User: Here are a nanobody and its target, a Streptomyces PqqD family chaperone involved in lasso peptide biosynthesis.

Target: MPLSVSLAPDITSTRTPGGMILLNTRTGRYWQLNETGALILEHLLAGGSCTSAVAELRIRHPEAADRVEADTKALLSSLKSAKLVTS

Starting nanobody: EVQLVESGGGLVQPGGSLRLSCAASGRTSSIYSMAWFRQAPGQEREFVAGIILPFSFSLYADSVRGRFTNSRDNSKNTLYLQMNSLRAEDTAVYYCAASTERPPDINTEPSDYDYWGQGTLVTVSS

Computed backbone of the complex, before any changes:
């Protein structure tokens, strides 16, 4: 099963002080993520698993621990639907 | 129920900046996505910027690309729209919208949003 996540063709990522910008270099369209979203994506792009990303986020955000797994899966789904990543 | 109240509109010269606020109240924990739309006289409501929570996954209309920035203060349940380099064509009533349904993408059609504010007027004029 594909456990790795890659940026889609023509998509670049740039870290910002408060998160991340994903740019489609062909269309000029861009999307943003806040810091937590950026950390999730960077973890996955570095070859980390969805499970390990969730575990790390539970430590950072104990107040949201019950929702982290569902929210992380939803983010990955949204990134795929927008054709920003492939897996 | 979710209630949305926009503020921050006003008169500004071309090239100027404004920051709009959209304060959400009521069942705010059920809000999954928010957006800004605008409507100039005689026009349909036009998507400006959208955001999916909690990771603030945001998309902007091409007409405002590079000039407008969404941000969300989760502690205050408030969505902000920072508008820079304003132009006469940005003149419109700006509306905040919210949805409690989880979409796969950022929705750009007014019919995709369940809750709406009353709007705040932005006028860009010499």
């Amino acid at each position: 099963m594909p456990l790795s996540v890659s940026l889609a063709p023509d998509i670049t990522s740039t870290r910002t002080p408060g998160g991340m910008i994903l740019l489609n270099t062909r269309t000029g369209r861009y999307w943003q993520l806040n810091e937590t979203g950026a950390l999730i994506l960077e973890h996955l792009l570095a070859g980390g698993s969805c499970t390990s990303a969730v575990a790390e986020l539970r430590i950072r955000h104990p107040e949201a621990a019950d929702r982290v797994e569902a929210d992380t899966k939803a983010l990955l789904s949204s990134l795929k639907s927008a054709k920003l990543v492939t897996s | 129920e979710v209630q949305l109240v926009e503020s921050g509109g006003g008169l500004v010269q071309p090239g100027g900046s404004l920051r709009l606020s959209c304060a959400a109240s009521g069942r705010t924990s059920s809000i999954y996505s928010m957006a800004w739309f605008r409507q100039a006289p005689g026009q349909e409501r036009e998507f400006v910027a959208g955001i999916i929570l909690p990771f603030s996954f945001s998309l902007y209309a091409d007409s405002v690309r590079g000039r407008f920035t969404n941000s969300r203060d989760n502690s205050k349940n408030t969505l902000y729209l920072q508008m820079n380099s304003l132009r006469a064509e940005d003149t419109a009533v700006y509306y905040c919208a919210a949805s409690t349904e989880r979409p796969p993408d950022i929705n750009t059609e007014p019919s995709d949003y369940d809750y709406w504010g009353q709007g705040t007027l932005v006028t860009v004029s010499s």

How does it sit?

Expert: Every structure and binding outcome here is a computed prediction, with nothing measured. Numbering runs sequentially along each chain, not by an antibody scheme.

The nanobody's CDR2 lies along a target strand, making backbone hydrogen bonds to Q32 and N34, while framework Y60 and R65 reach the target's G28 to Q32 stretch. CDR3 meets the target helix bearing D71 and S78. This design is the initial reference.

User: What does F55G in CDR2 do?

Expert: Predicted affinity decreases sharply. F55 nestles against target T36, G37, I40, D71 and L75, and its backbone bonds to N34. Glycine removes the whole side chain, probably leaving that site empty, and no reliable pose emerges.

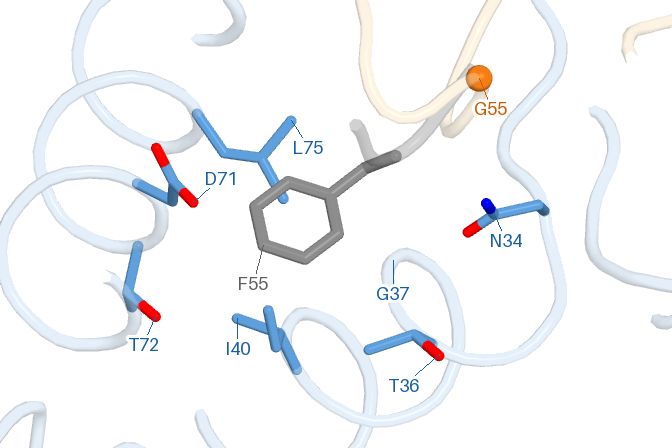
F55G overlaid on the reference pose near target I40 and L75, with the old side chain gray, the new orange and target residues blue. Here and below, any dashes link polar atoms that lie close in one sampled model; some don't hold up in repeat predictions, and the text doesn't count them.

User: And D105L, in CDR3?

Expert: It is computed to be strongly unfavorable. D105 rests against target S81, whereas the mutant cannot be placed confidently. A hydrophobic side chain may suit this polar contact poorly.

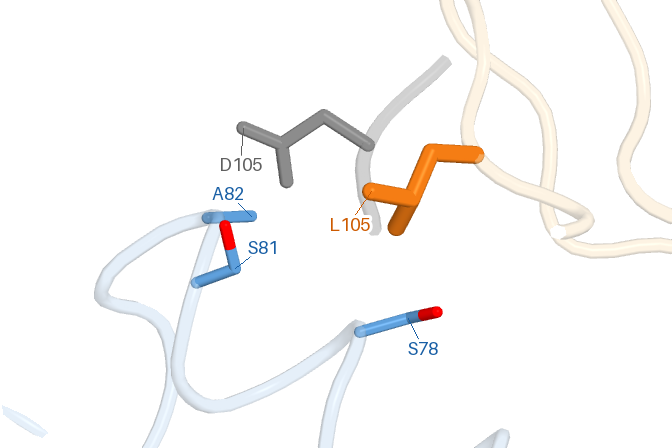
D105L overlaid on the reference pose, near target S78, S81 and A82.

User: What about F57Y in CDR2?

Expert: The mutant is predicted to bind much worse. F57 sits among target W31, L33, S78, L79 and L84. With tyrosine the pose is uncertain, perhaps because these largely nonpolar surroundings cannot accommodate a hydroxyl.

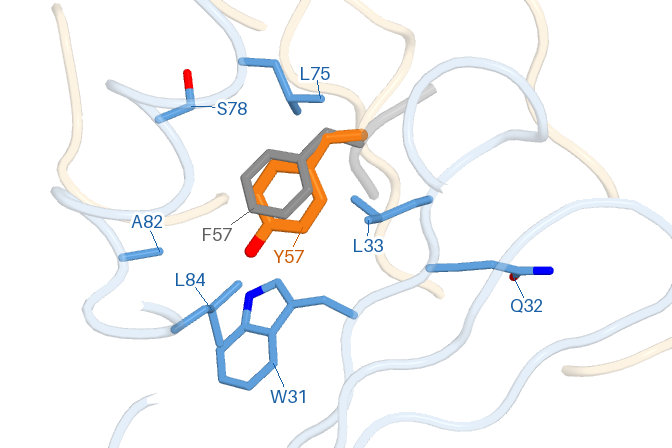
F57Y with target W31, L33, S78 and L84.

User: How does neighboring S58D fare?

Expert: It is predicted to destabilize the complex greatly. S58 pairs backbone to backbone with target Q32, and the mutant has no dependable pose. Aspartate generally favors strands less than serine and could disturb that pairing.

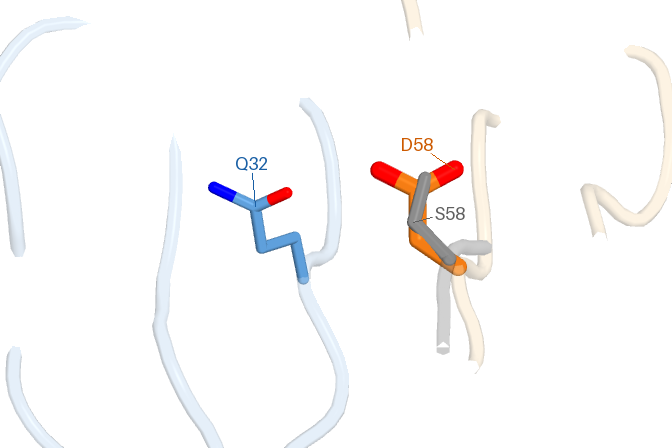
S58D beside target Q32.

User: What happens with R102E in CDR3?

Expert: Predicted affinity drops steeply. R102 forms a salt bridge with target D71 and touches A74. Reversing the charge likely turns attraction into repulsion, and no convincing complex results.

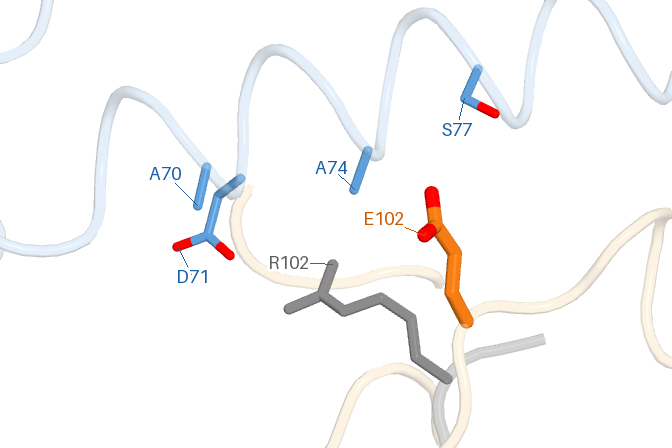
R102E near target A70, D71 and A74.

User: And F55L?

Expert: This is computed to be highly unfavorable. Leucine is hydrophobic, yet the pose becomes unreliable. It may lack the reach and flat face that the ring presents to target G37, I40 and L75.

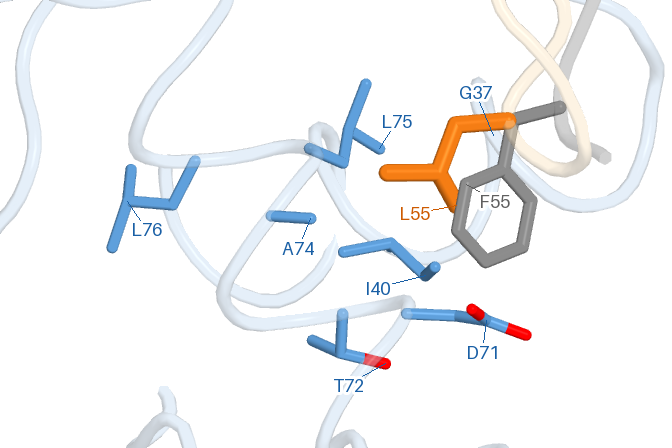
F55L overlaid on the reference pose, near target G37, I40 and L75.

User: What about F55T?

Expert: Predicted binding is far worse, with no trustworthy pose. Short, partly polar threonine presumably cannot cover the target surface that F55 spans from T36 to L75.

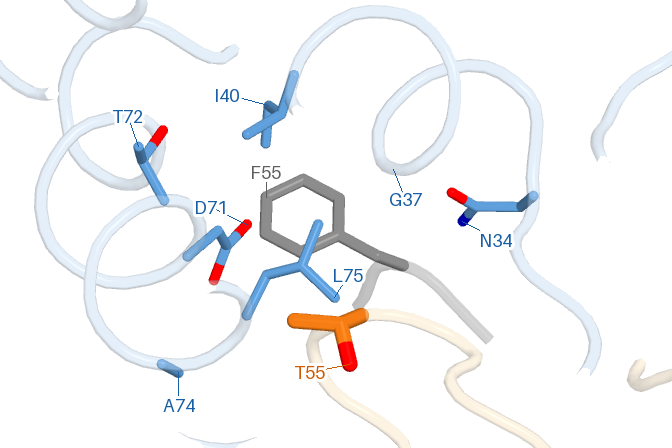
F55T with target N34, G37, I40 and L75.

User: What does D105E do?

Expert: Predicted affinity increases, and this mutant becomes the reference. Glutamate only grazes target S81, where aspartate made firmer contact, so the contacts do not explain the gain. It does preserve the negative charge that leucine removed.

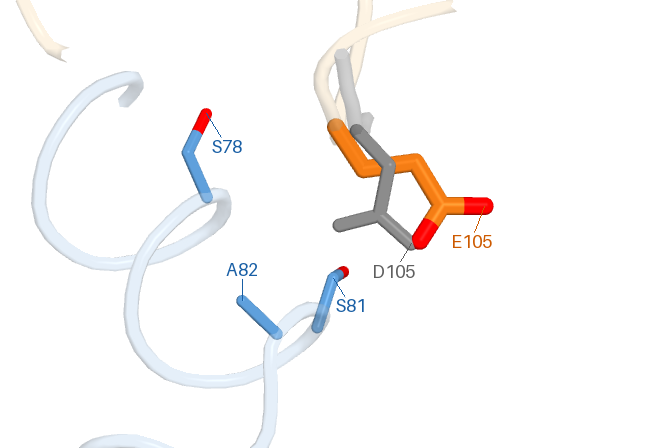
D105E near target S78, S81 and A82.

User: How does F55G behave alongside E105?

Expert: The mutant is again predicted to bind much worse. In this reference, F55 also reaches the target's L57 and T72. Without the ring no clear pose remains, suggesting E105 cannot compensate.

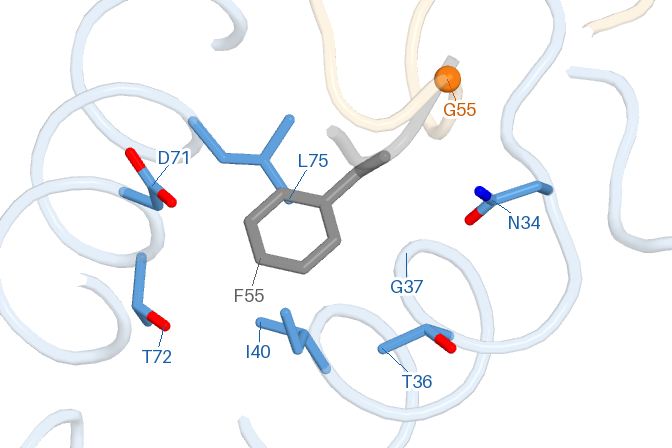
F55G overlaid on the reference pose, near target G37, I40, T72 and L75.

User: And P54A, in CDR2?

Expert: Predicted affinity decreases. Alanine keeps proline's contact with target D71 but loses the backbone hydrogen bond to N34. The nanobody's F55 loses target L57, and R102 loses its D71 salt bridge, although P104 gains contact with target S81. Proline's rigidity may help position the loop.

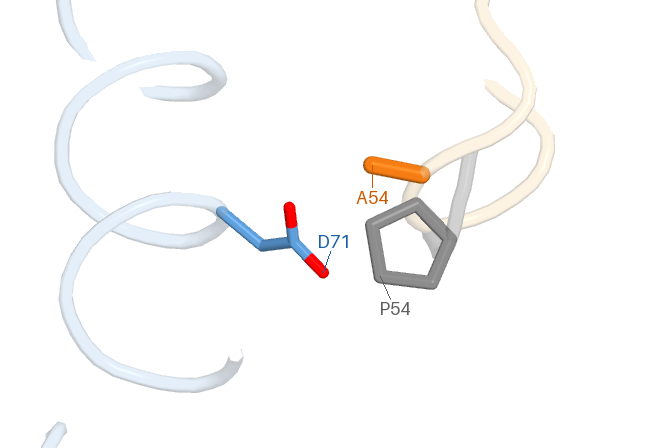
P54A beside target D71.

User: What about S58D with L59R?

Expert: The pair is predicted to destabilize the complex severely. In the reference, S58 bonds to target Q32 and L59 lies against R29 and W31; the mutant's placement is uncertain. Arginine might repel target R29, but S58D was already strongly unfavorable alone, so L59R's effect is unknown.

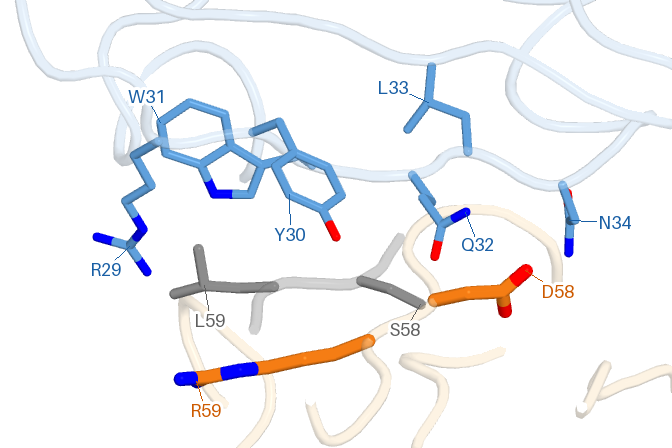
S58D and L59R along target R29 to N34.

User: And S56G with L59Y?

Expert: Together they are computed to be favorable, and both join E105 in the new reference. G56 trades serine's contact with target N34 for light brushes with Q32, L33 and N34. Y59 just skims target W31, where leucine met both R29 and W31.

Elsewhere, the nanobody's R65 gains target R29 and R102 gains A70, while backbone hydrogen bonds from its G66 to target Y30 and P104 to S78 disappear. The interface may be settling differently, but this mutant cannot apportion credit between the substitutions.

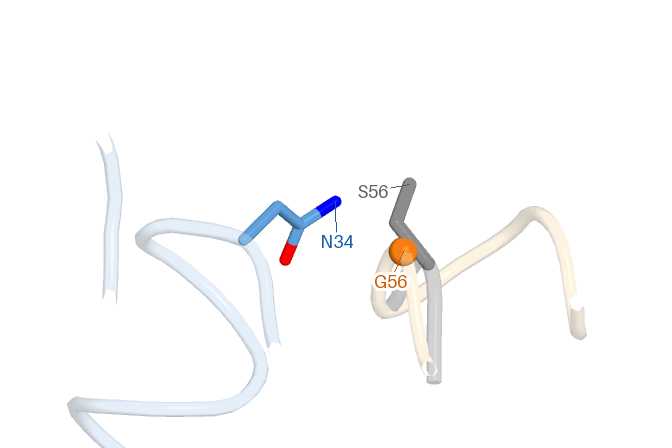
S56G beside target N34.

User: What happens with Y59L plus E101K in CDR3?

Expert: Predicted affinity falls substantially. L59 regains contact with target R29 and W31, and position 101 has no consistent target contact with either residue. P104 recovers its bond to target S78, but the nanobody's D62 loses a salt bridge to target R29, R65 loses R29 too, and F57 loses L75. Those losses may matter, and either substitution could be responsible.

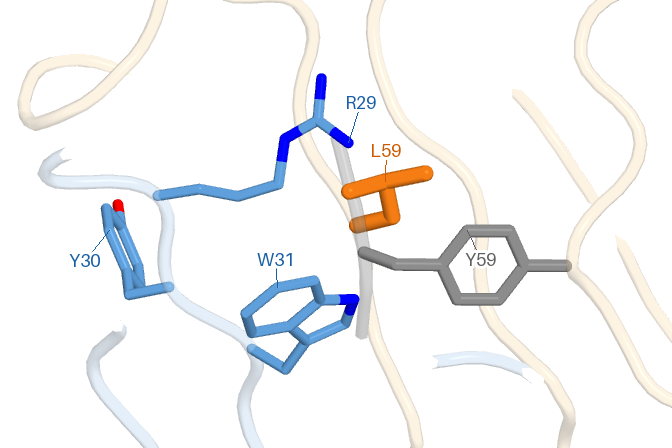
Y59L with target R29, Y30 and W31.

User: How does I106L in CDR3 fare?

Expert: It is predicted to bind better and is carried into the reference. Isoleucine only brushes target S78 and S81, whereas leucine settles against A82. Branching farther from the backbone may let it fit that small nonpolar spot.

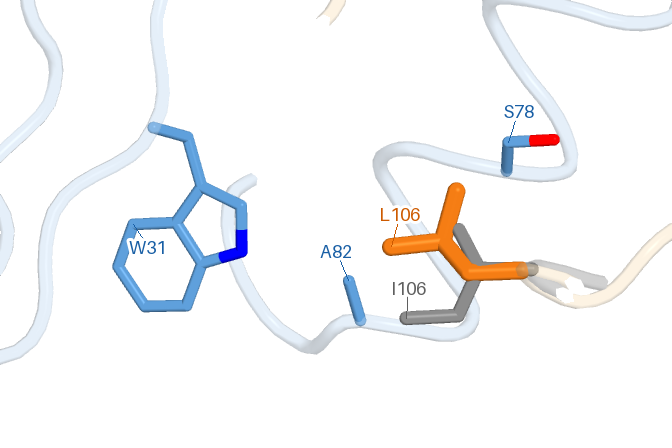
I106L near target W31, S78 and A82.

User: And Y59L alone?

Expert: The substitution is computed to be very unfavorable. Leucine touches target W31 more firmly than tyrosine, but R102 loses its packing against target A70, D71 and A74. Tyrosine therefore matters in this background, perhaps by influencing how the whole nanobody sits.

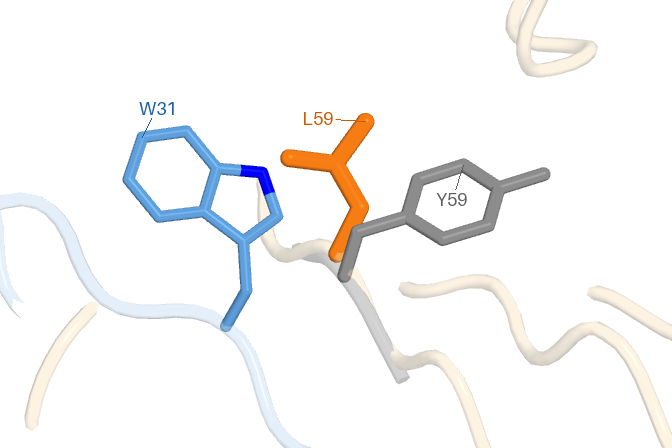
Y59L beside target W31.

User: What about R102K?

Expert: A large decrease in affinity is predicted. Lysine keeps the salt bridge to target D71 and avoids arginine's close approach to the like-charged R67, but loses the packing along A70, D71 and A74. The nanobody's F57 also loses target L75, and R65 its hydrogen bond to G28, while F68 gains a backbone bond to Y30. Charge alone seems insufficient; arginine's broad, flat tip may matter too.

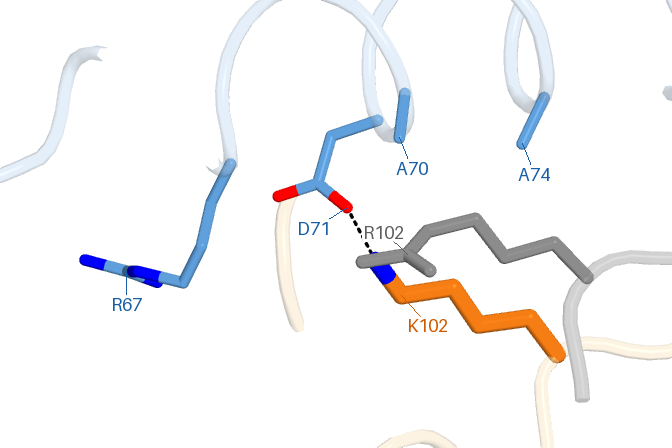
R102K with target R67, A70, D71 and A74.

User: Which design is best overall?

Expert: The one carrying S56G, L59Y, D105E and I106L. It has a confidently modelled interface and is predicted to bind far better than the start.

Its sequence: EVQLVESGGGLVQPGGSLRLSCAASGRTSSIYSMAWFRQAPGQEREFVAGIILPFGFSYYADSVRGRFTNSRDNSKNTLYLQMNSLRAEDTAVYYCAASTERPPELNTEPSDYDYWGQGTLVTVSS

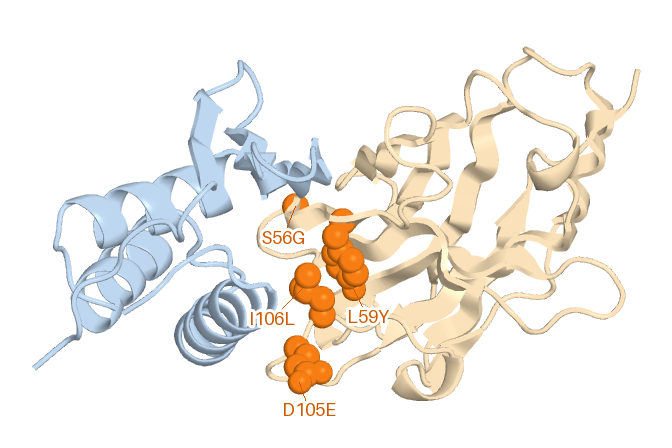
The final complex, with the target pale blue, the nanobody pale orange and side chains that differ from the start as orange spheres.

User: So what does this target want from a binder?

Expert: The predictions favor two phenylalanines in CDR2: F55 against target G37, I40 and L75, and F57 among W31, L33, L79 and L84. Around them, they favor P54, backbone pairing with target Q32 and N34, and Y59, whose gain came together with G56. Framework Y60, D62 and R65 contact the target's G28 to Q32 stretch, though none was varied.

In CDR3, they favor arginine at 102 for both charge and packing at target D71, glutamate at 105, and leucine at 106 against target A82.

They argue against shrinking F55, adding a hydroxyl to F57, or replacing P54 with alanine. They also disfavor aspartate at 58, leucine at 105, glutamate or lysine at 102, and restoring leucine at 59 once G56 is present.